User: The target is 50S ribosomal protein L17 from Candidatus Berkelbacteria.

Target sequence: MYRVVRALSDFQQTELRSQLTSLVLYEAVTTTSAKARNLVPFSNRFFNTIRNKDLGAKKVAHSTLLDKKAIAKVFEEILPRYKDSETTFVRSLKVANRKGDNAPQTMVALIAPLKVESPKAVEAKEAAKPKAAKPSKKTS

Starting nanobody, numbered sequentially like the target: QVQLVESGGGLVQAEGSLRLSCLVSGDTDHYFSMGWYRQAPGKQREFVARIYALGDLLYADSVRGRFTISKDNSKKTLYLQMGSLQPEDTAVYYCRLNTMDYYWGQGTQVTVSS

Here is the predicted structure of the unmutated complex.
């Protein structure tokens, strides 16, 4: 079930897409509680819309997500985690208010699936970019 | 920009226990979902356990009931408590941050003798 605030402005829609893109890439995002109210239903609707991975789903993903890596991740890694019976992909939790302006903050995150995460998606990523991580020598 | 450092591996007798740690350094705003993987010699890397941002836990069938994943956000540290260890648990254990980035640690060797 989804609920989207009606009459969103172009700015609000663009911001929602940016937050969804971050949610796909990082699997969690913290935002103001007011923005989270829109993000949760938007995200669940998006994941349900694209879950069948057909041509229409790929078109929707390309028009919604702002990053090619997010498009790849959602089809190759996120959607395979969930059975067809699982129609809720995200939920939210209030967190501590933002210190600067004391704004109410909410974390929106992917929920755990009922099945084991696919090892194929993990293995495909292990060889791709070793230089992007600087793991040796730098200890904190 | 992100580094993962595993520790706590070693040699242990069967039925023994170990606790692995993974320290995350760098930008932490994006490190809410993390997991443990392992790779035995000559085998593909396999999933062990995952903790999701909101606290949900997922385990591979082979370790359920014996291993416990946990996280201490204040220390930016992921843990894997391993109990009832068997020789088939022998592997290099890796910490992973669940993003599209390829952040894996160097791994920590766990060797279980019979």

Advisor: All structures here, and whether each mutation raises or lowers binding, come from computation and have no experimental confirmation.

User: What does D56E do in the nanobody's CDR2?

Advisor: It is predicted to be harmless but brings no gain, so the starting design remains the template. D56 forms a salt bridge with target R91 and a hydrogen bond to the backbone of target A112. The longer glutamate loses the bridge, keeps the hydrogen bond and adds contact with target I111, suggesting that the bridge is dispensable.

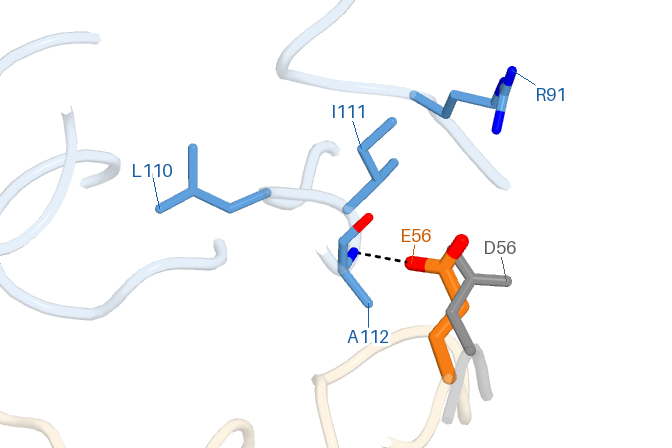
D56E near target R91, I111 and A112, with the old side chain gray, the new one orange and target residues blue. Here and below, any dashes link polar atoms that lie close in one sampled model; only those that persist from model to model count as bonds in the text.

User: What about Y52E, in the same loop?

Advisor: This mutant ranks far worse. Y52 lies against the target's I111, A112 and P113, a nonpolar stretch of loop. With glutamate, the complex cannot be modelled reliably. A small charged group is probably a poor substitute for a broad ring on that surface.

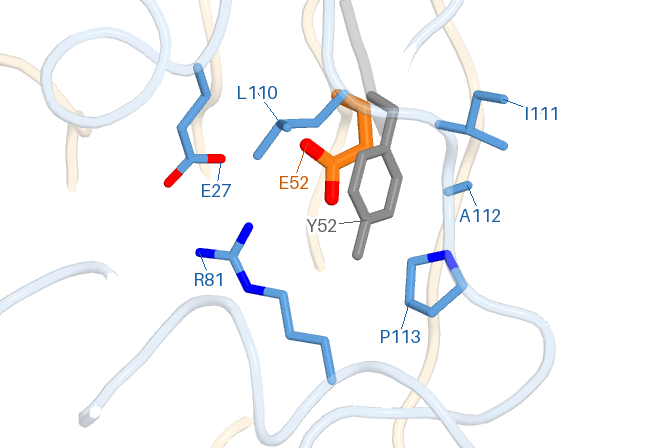
Y52E beside target I111, A112 and P113.

User: And L54A?

Advisor: The modelled interaction is essentially unchanged, and the template stays. L54 touches target R91, L93, M107 and A109, a largely hydrophobic patch on the strands. Alanine gives up that packing, but the binder shifts and its backbone hydrogen-bonds to R91, which may compensate.

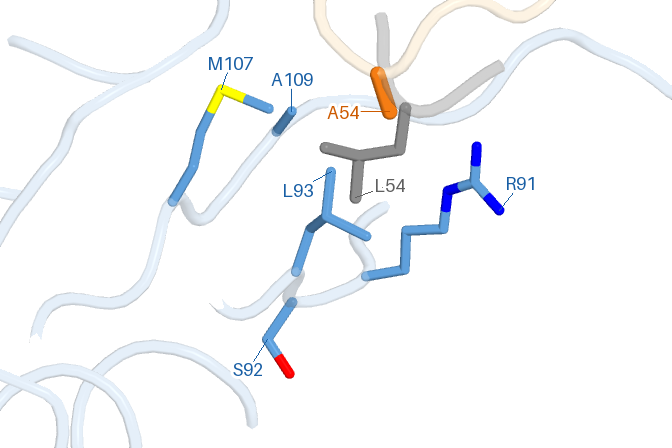
L54A over target R91, L93, M107 and A109.

User: How does R50M/Y52P fare?

Advisor: The pair is predicted to be very harmful, leaving no trustworthy docking arrangement. In the template, CDR2's R50 makes salt bridges with target E27 and E117 while sitting near the positive R81. Methionine cannot form those bridges, and proline removes the ring at 52 and constrains the backbone. Either could be responsible.

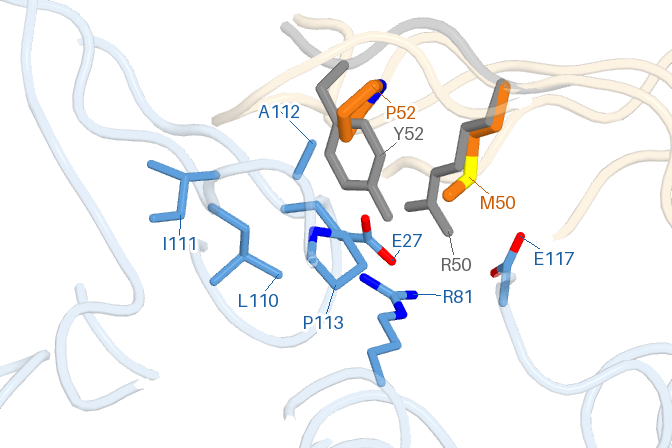
R50M/Y52P laid onto the template's pose, near target E27, R81, I111, P113 and E117.

User: What happens with Y52I?

Advisor: The modelled interaction gets much weaker, again without a dependable placement. Isoleucine is hydrophobic, so nonpolar character alone seems insufficient against target I111, A112 and P113. Tyrosine's flat shape and reach probably matter.

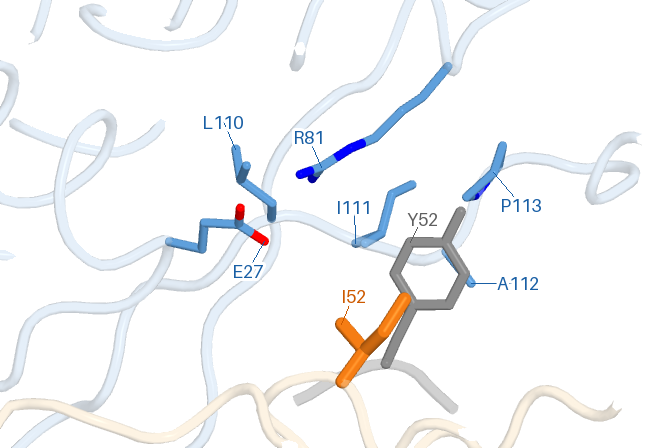
Y52I next to target I111, A112 and P113.

User: What is the effect of L58F/R96Y?

Advisor: It is expected to hurt badly. L58 in CDR2 rests against target P113, K115 and V116, while R96 in CDR3 pairs with target E77. The mutations add bulk at one site and remove a charge at the other, but the mutant's placement is too uncertain to separate their effects.

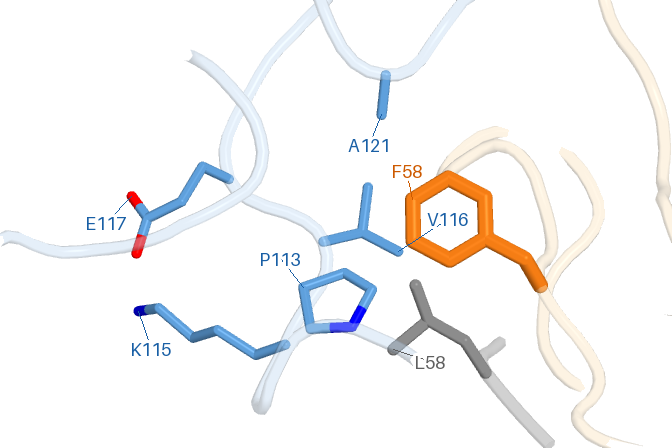
L58F near target P113, K115 and V116.

User: What does H30I do in CDR1?

Advisor: It ranks better and becomes the template. H30 touches target Y26, whereas isoleucine makes no lasting contact with the target. The binder repositions so that its F32 meets Y26, and its R96 loses the bridge to E77. The benefit may be indirect, through a better fit of the loop around Y26.

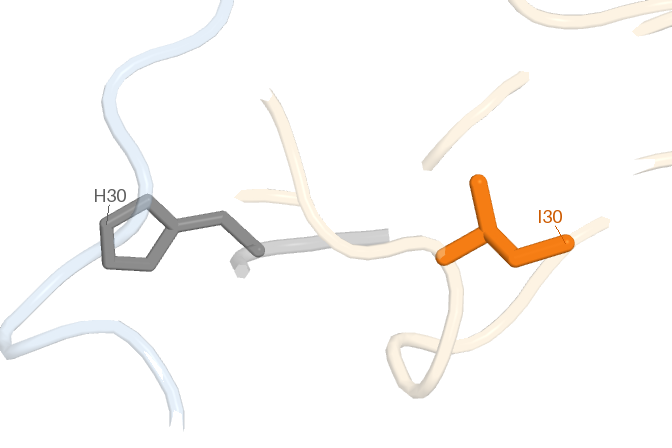
H30I, with the old binder laid onto the new pose and no target residue close enough to draw.

User: And Y31A next door?

Advisor: That is predicted to be harmful. Y31 covers target A28 and M107, and alanine loses both contacts. The shifted binder regains the bridge from R96 to target E77 and gains a hydrogen bond from N98 to target E27. These apparently fail to offset the missing ring, especially as R96 also nears target R81 and L58 leaves target V116.

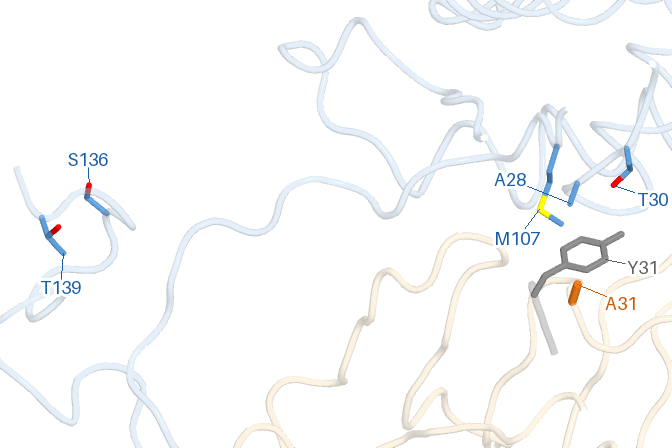
Y31A near target A28 and M107.

User: How about L54Y?

Advisor: The mutant ranks far worse, and no credible complex emerges. Since alanine is tolerated in place of leucine, the likely problem is size: the patch around target R91, L93, M107 and A109 may have no room for a rigid aromatic ring.

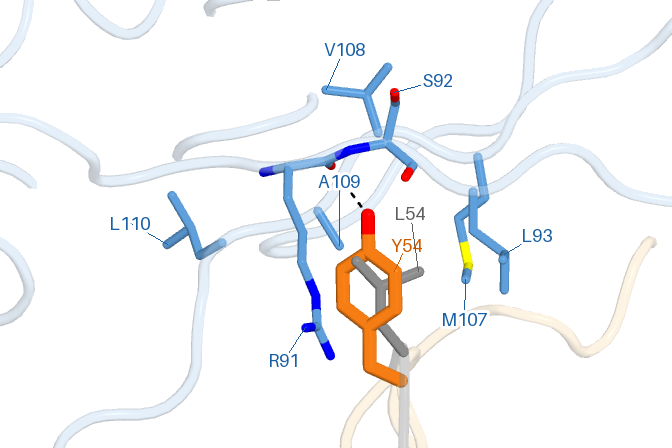
L54Y against target R91, L93, M107 and A109.

User: What does Y31L give?

Advisor: A weaker modelled interaction. Leucine keeps the contact with target M107 but loses A28. As the binder moves, D101 gains a salt bridge to target K69 and R50 loses its bridge to target E27. Both replacements at 31 suggest that tyrosine's larger surface is useful.

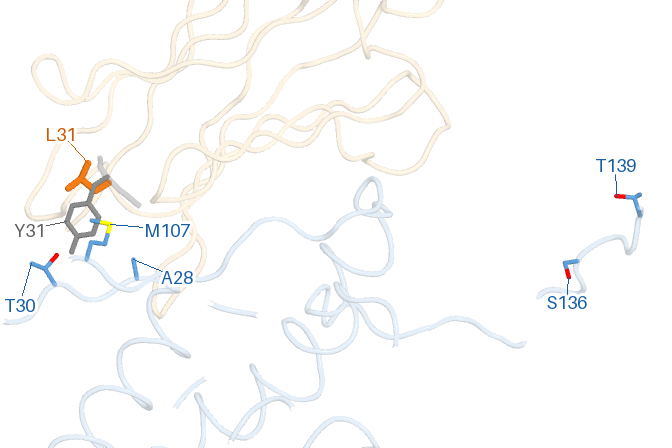
Y31L beside target A28 and M107.

User: What about Y102R in CDR3?

Advisor: It is expected to hurt. In the template, Y102 hydrogen-bonds to target E77 and E126. Arginine makes a salt bridge with E77 but abandons E126, and the binder's R50 separates from target E27. The new charge pair seems to be worth less than what it displaces.

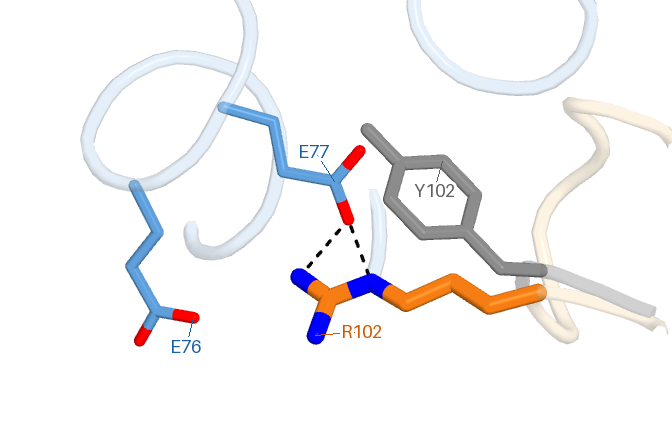
Y102R near target E76 and E77, with the old binder laid onto the new pose.

User: And M100R, also in CDR3?

Advisor: The modelled interaction gets stronger, and this mutant is the new template. M100 lies against target Y26. Arginine preserves that contact, adds a salt bridge to target D67 and hydrogen-bonds through its backbone to target K69. Its long chain plausibly allows both packing and charge pairing. K69 is also positive, but the binder's D101 now pairs with it, which may ease the repulsion.

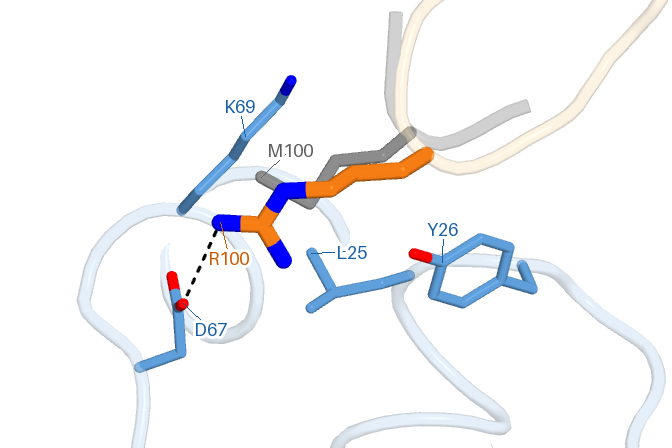
M100R among target L25, Y26, D67 and K69.

User: How does F32Y/L58E turn out?

Advisor: It is predicted to be helpful, and both mutations are carried forward. Y32 touches target Y26 as phenylalanine did, while E58 keeps target P113 but leaves K115 and V116. In the adjusted complex, the binder's S33 hydrogen-bonds to target E27, R50 trades E27 for E77, and framework F47 leaves V116. The rearrangement may explain the gain, but neither mutation can be credited alone.

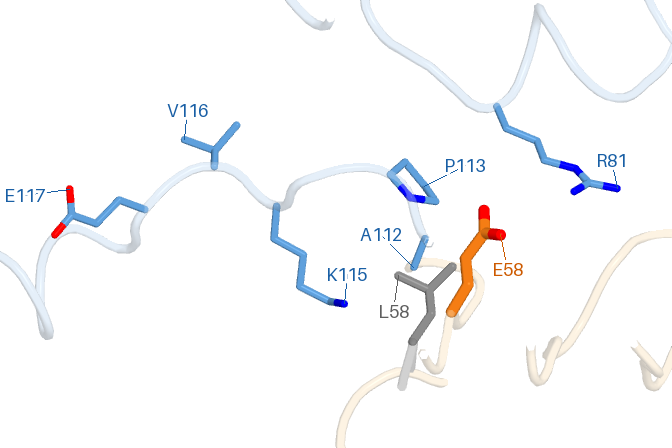
L58E near target P113, K115 and V116.

User: What does S33T do?

Advisor: It ranks better and joins the template. Like serine, threonine touches target E27 and hydrogen-bonds to it, while the binder's Y102 exchanges its hydrogen bond to target E77 for simple contact. The contacts do not explain the gain, though the added methyl group might steady CDR1.

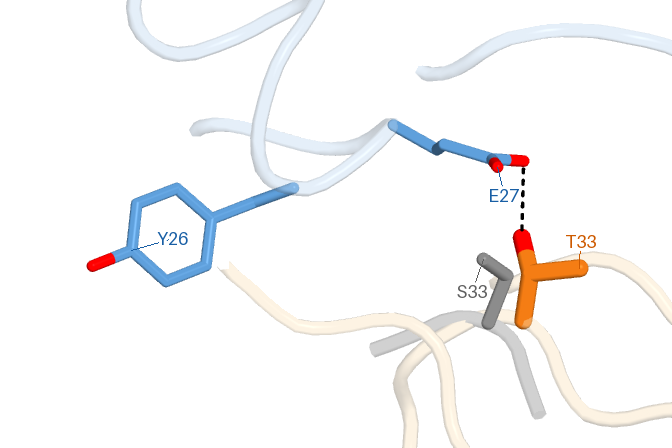
S33T beside target Y26 and E27.

User: And R50N?

Advisor: This mutation is predicted to be harmful. In the current template, R50 rests against target R81 despite their like charges. Asparagine removes that pairing and makes no persistent target contact, although the binder's Y102 regains its hydrogen bond to target E77. Arginine's packing may outweigh the repulsion, so a nearby like charge is not enough reason to remove a residue.

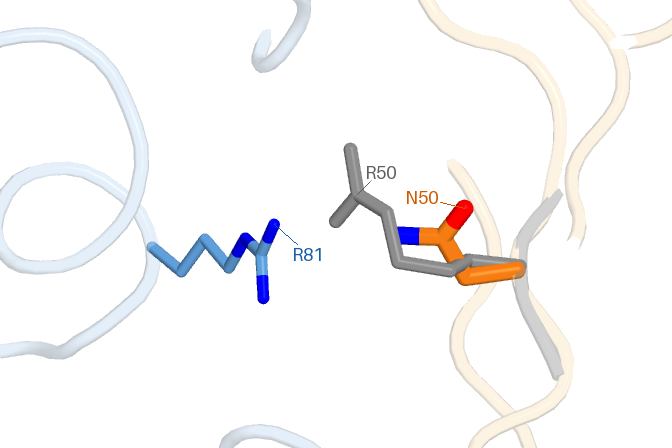
R50N near target R81, with the old binder laid onto the new pose.

User: What happens with Y52W?

Advisor: The modelled interaction gets much weaker. Y52 now spans target L110 through P113, and tryptophan keeps all of these except L110. The binder shifts, bringing Y32 to target A28 and L54 to target I111, but T33 loses its hold on target E27. The larger ring probably unseats neighbouring contacts. Together with the other replacements, this suggests a site that fits tyrosine closely.

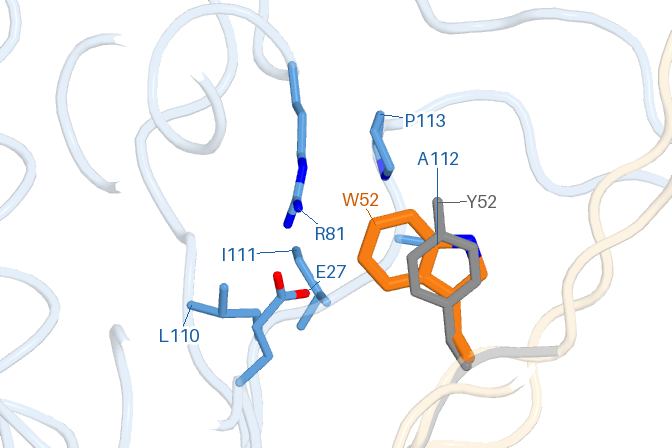
Y52W beside target E27, R81 and L110 through P113, with the old binder laid onto the new pose.

User: Which design comes out best overall?

Advisor: The template carrying H30I/F32Y/S33T/L58E/M100R ranks far better than the start, and its interface is modelled with confidence.

Its sequence is: QVQLVESGGGLVQAEGSLRLSCLVSGDTDIYYTMGWYRQAPGKQREFVARIYALGDLEYADSVRGRFTISKDNSKKTLYLQMGSLQPEDTAVYYCRLNTRDYYWGQGTQVTVSS

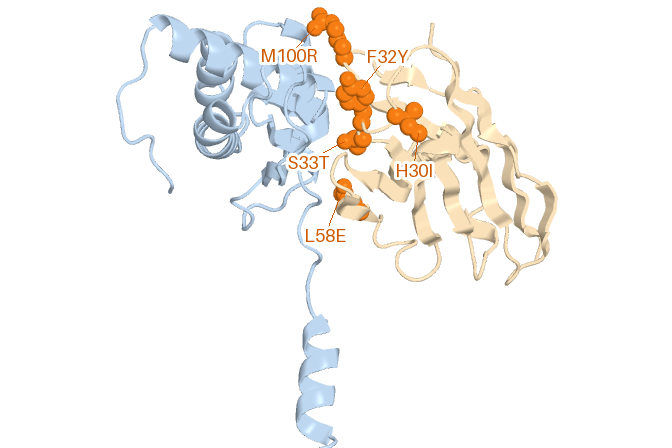
The final complex, with the target pale blue, the binder pale orange and the mutated side chains as orange spheres.

User: So what does this target want from a binder?

Advisor: In CDR2, the predictions favor tyrosine at 52 against target L110 through P113, a modest aliphatic residue at 54 over the patch around L93 and M107, and arginine kept at 50. Either acid works at 56, where both hydrogen-bond to the backbone of target A112. Glutamate at 58 is supported only together with Y32.

In CDR1, they favor isoleucine over histidine at 30, tyrosine at 31 against target M107, an aromatic ring at 32 against target Y26, and threonine at 33 to hydrogen-bond with target E27.

In CDR3, they favor arginine at 100, reaching target Y26 and D67, and tyrosine at 102 beside target K73 and E77. The binder's R96 and D101 complement target E77 and K69, though neither is tested alone.

The predictions argue against replacing Y52, placing a bulky ring at 54, shrinking 31, shortening 50, or gaining a salt bridge at 102 at the cost of existing contacts.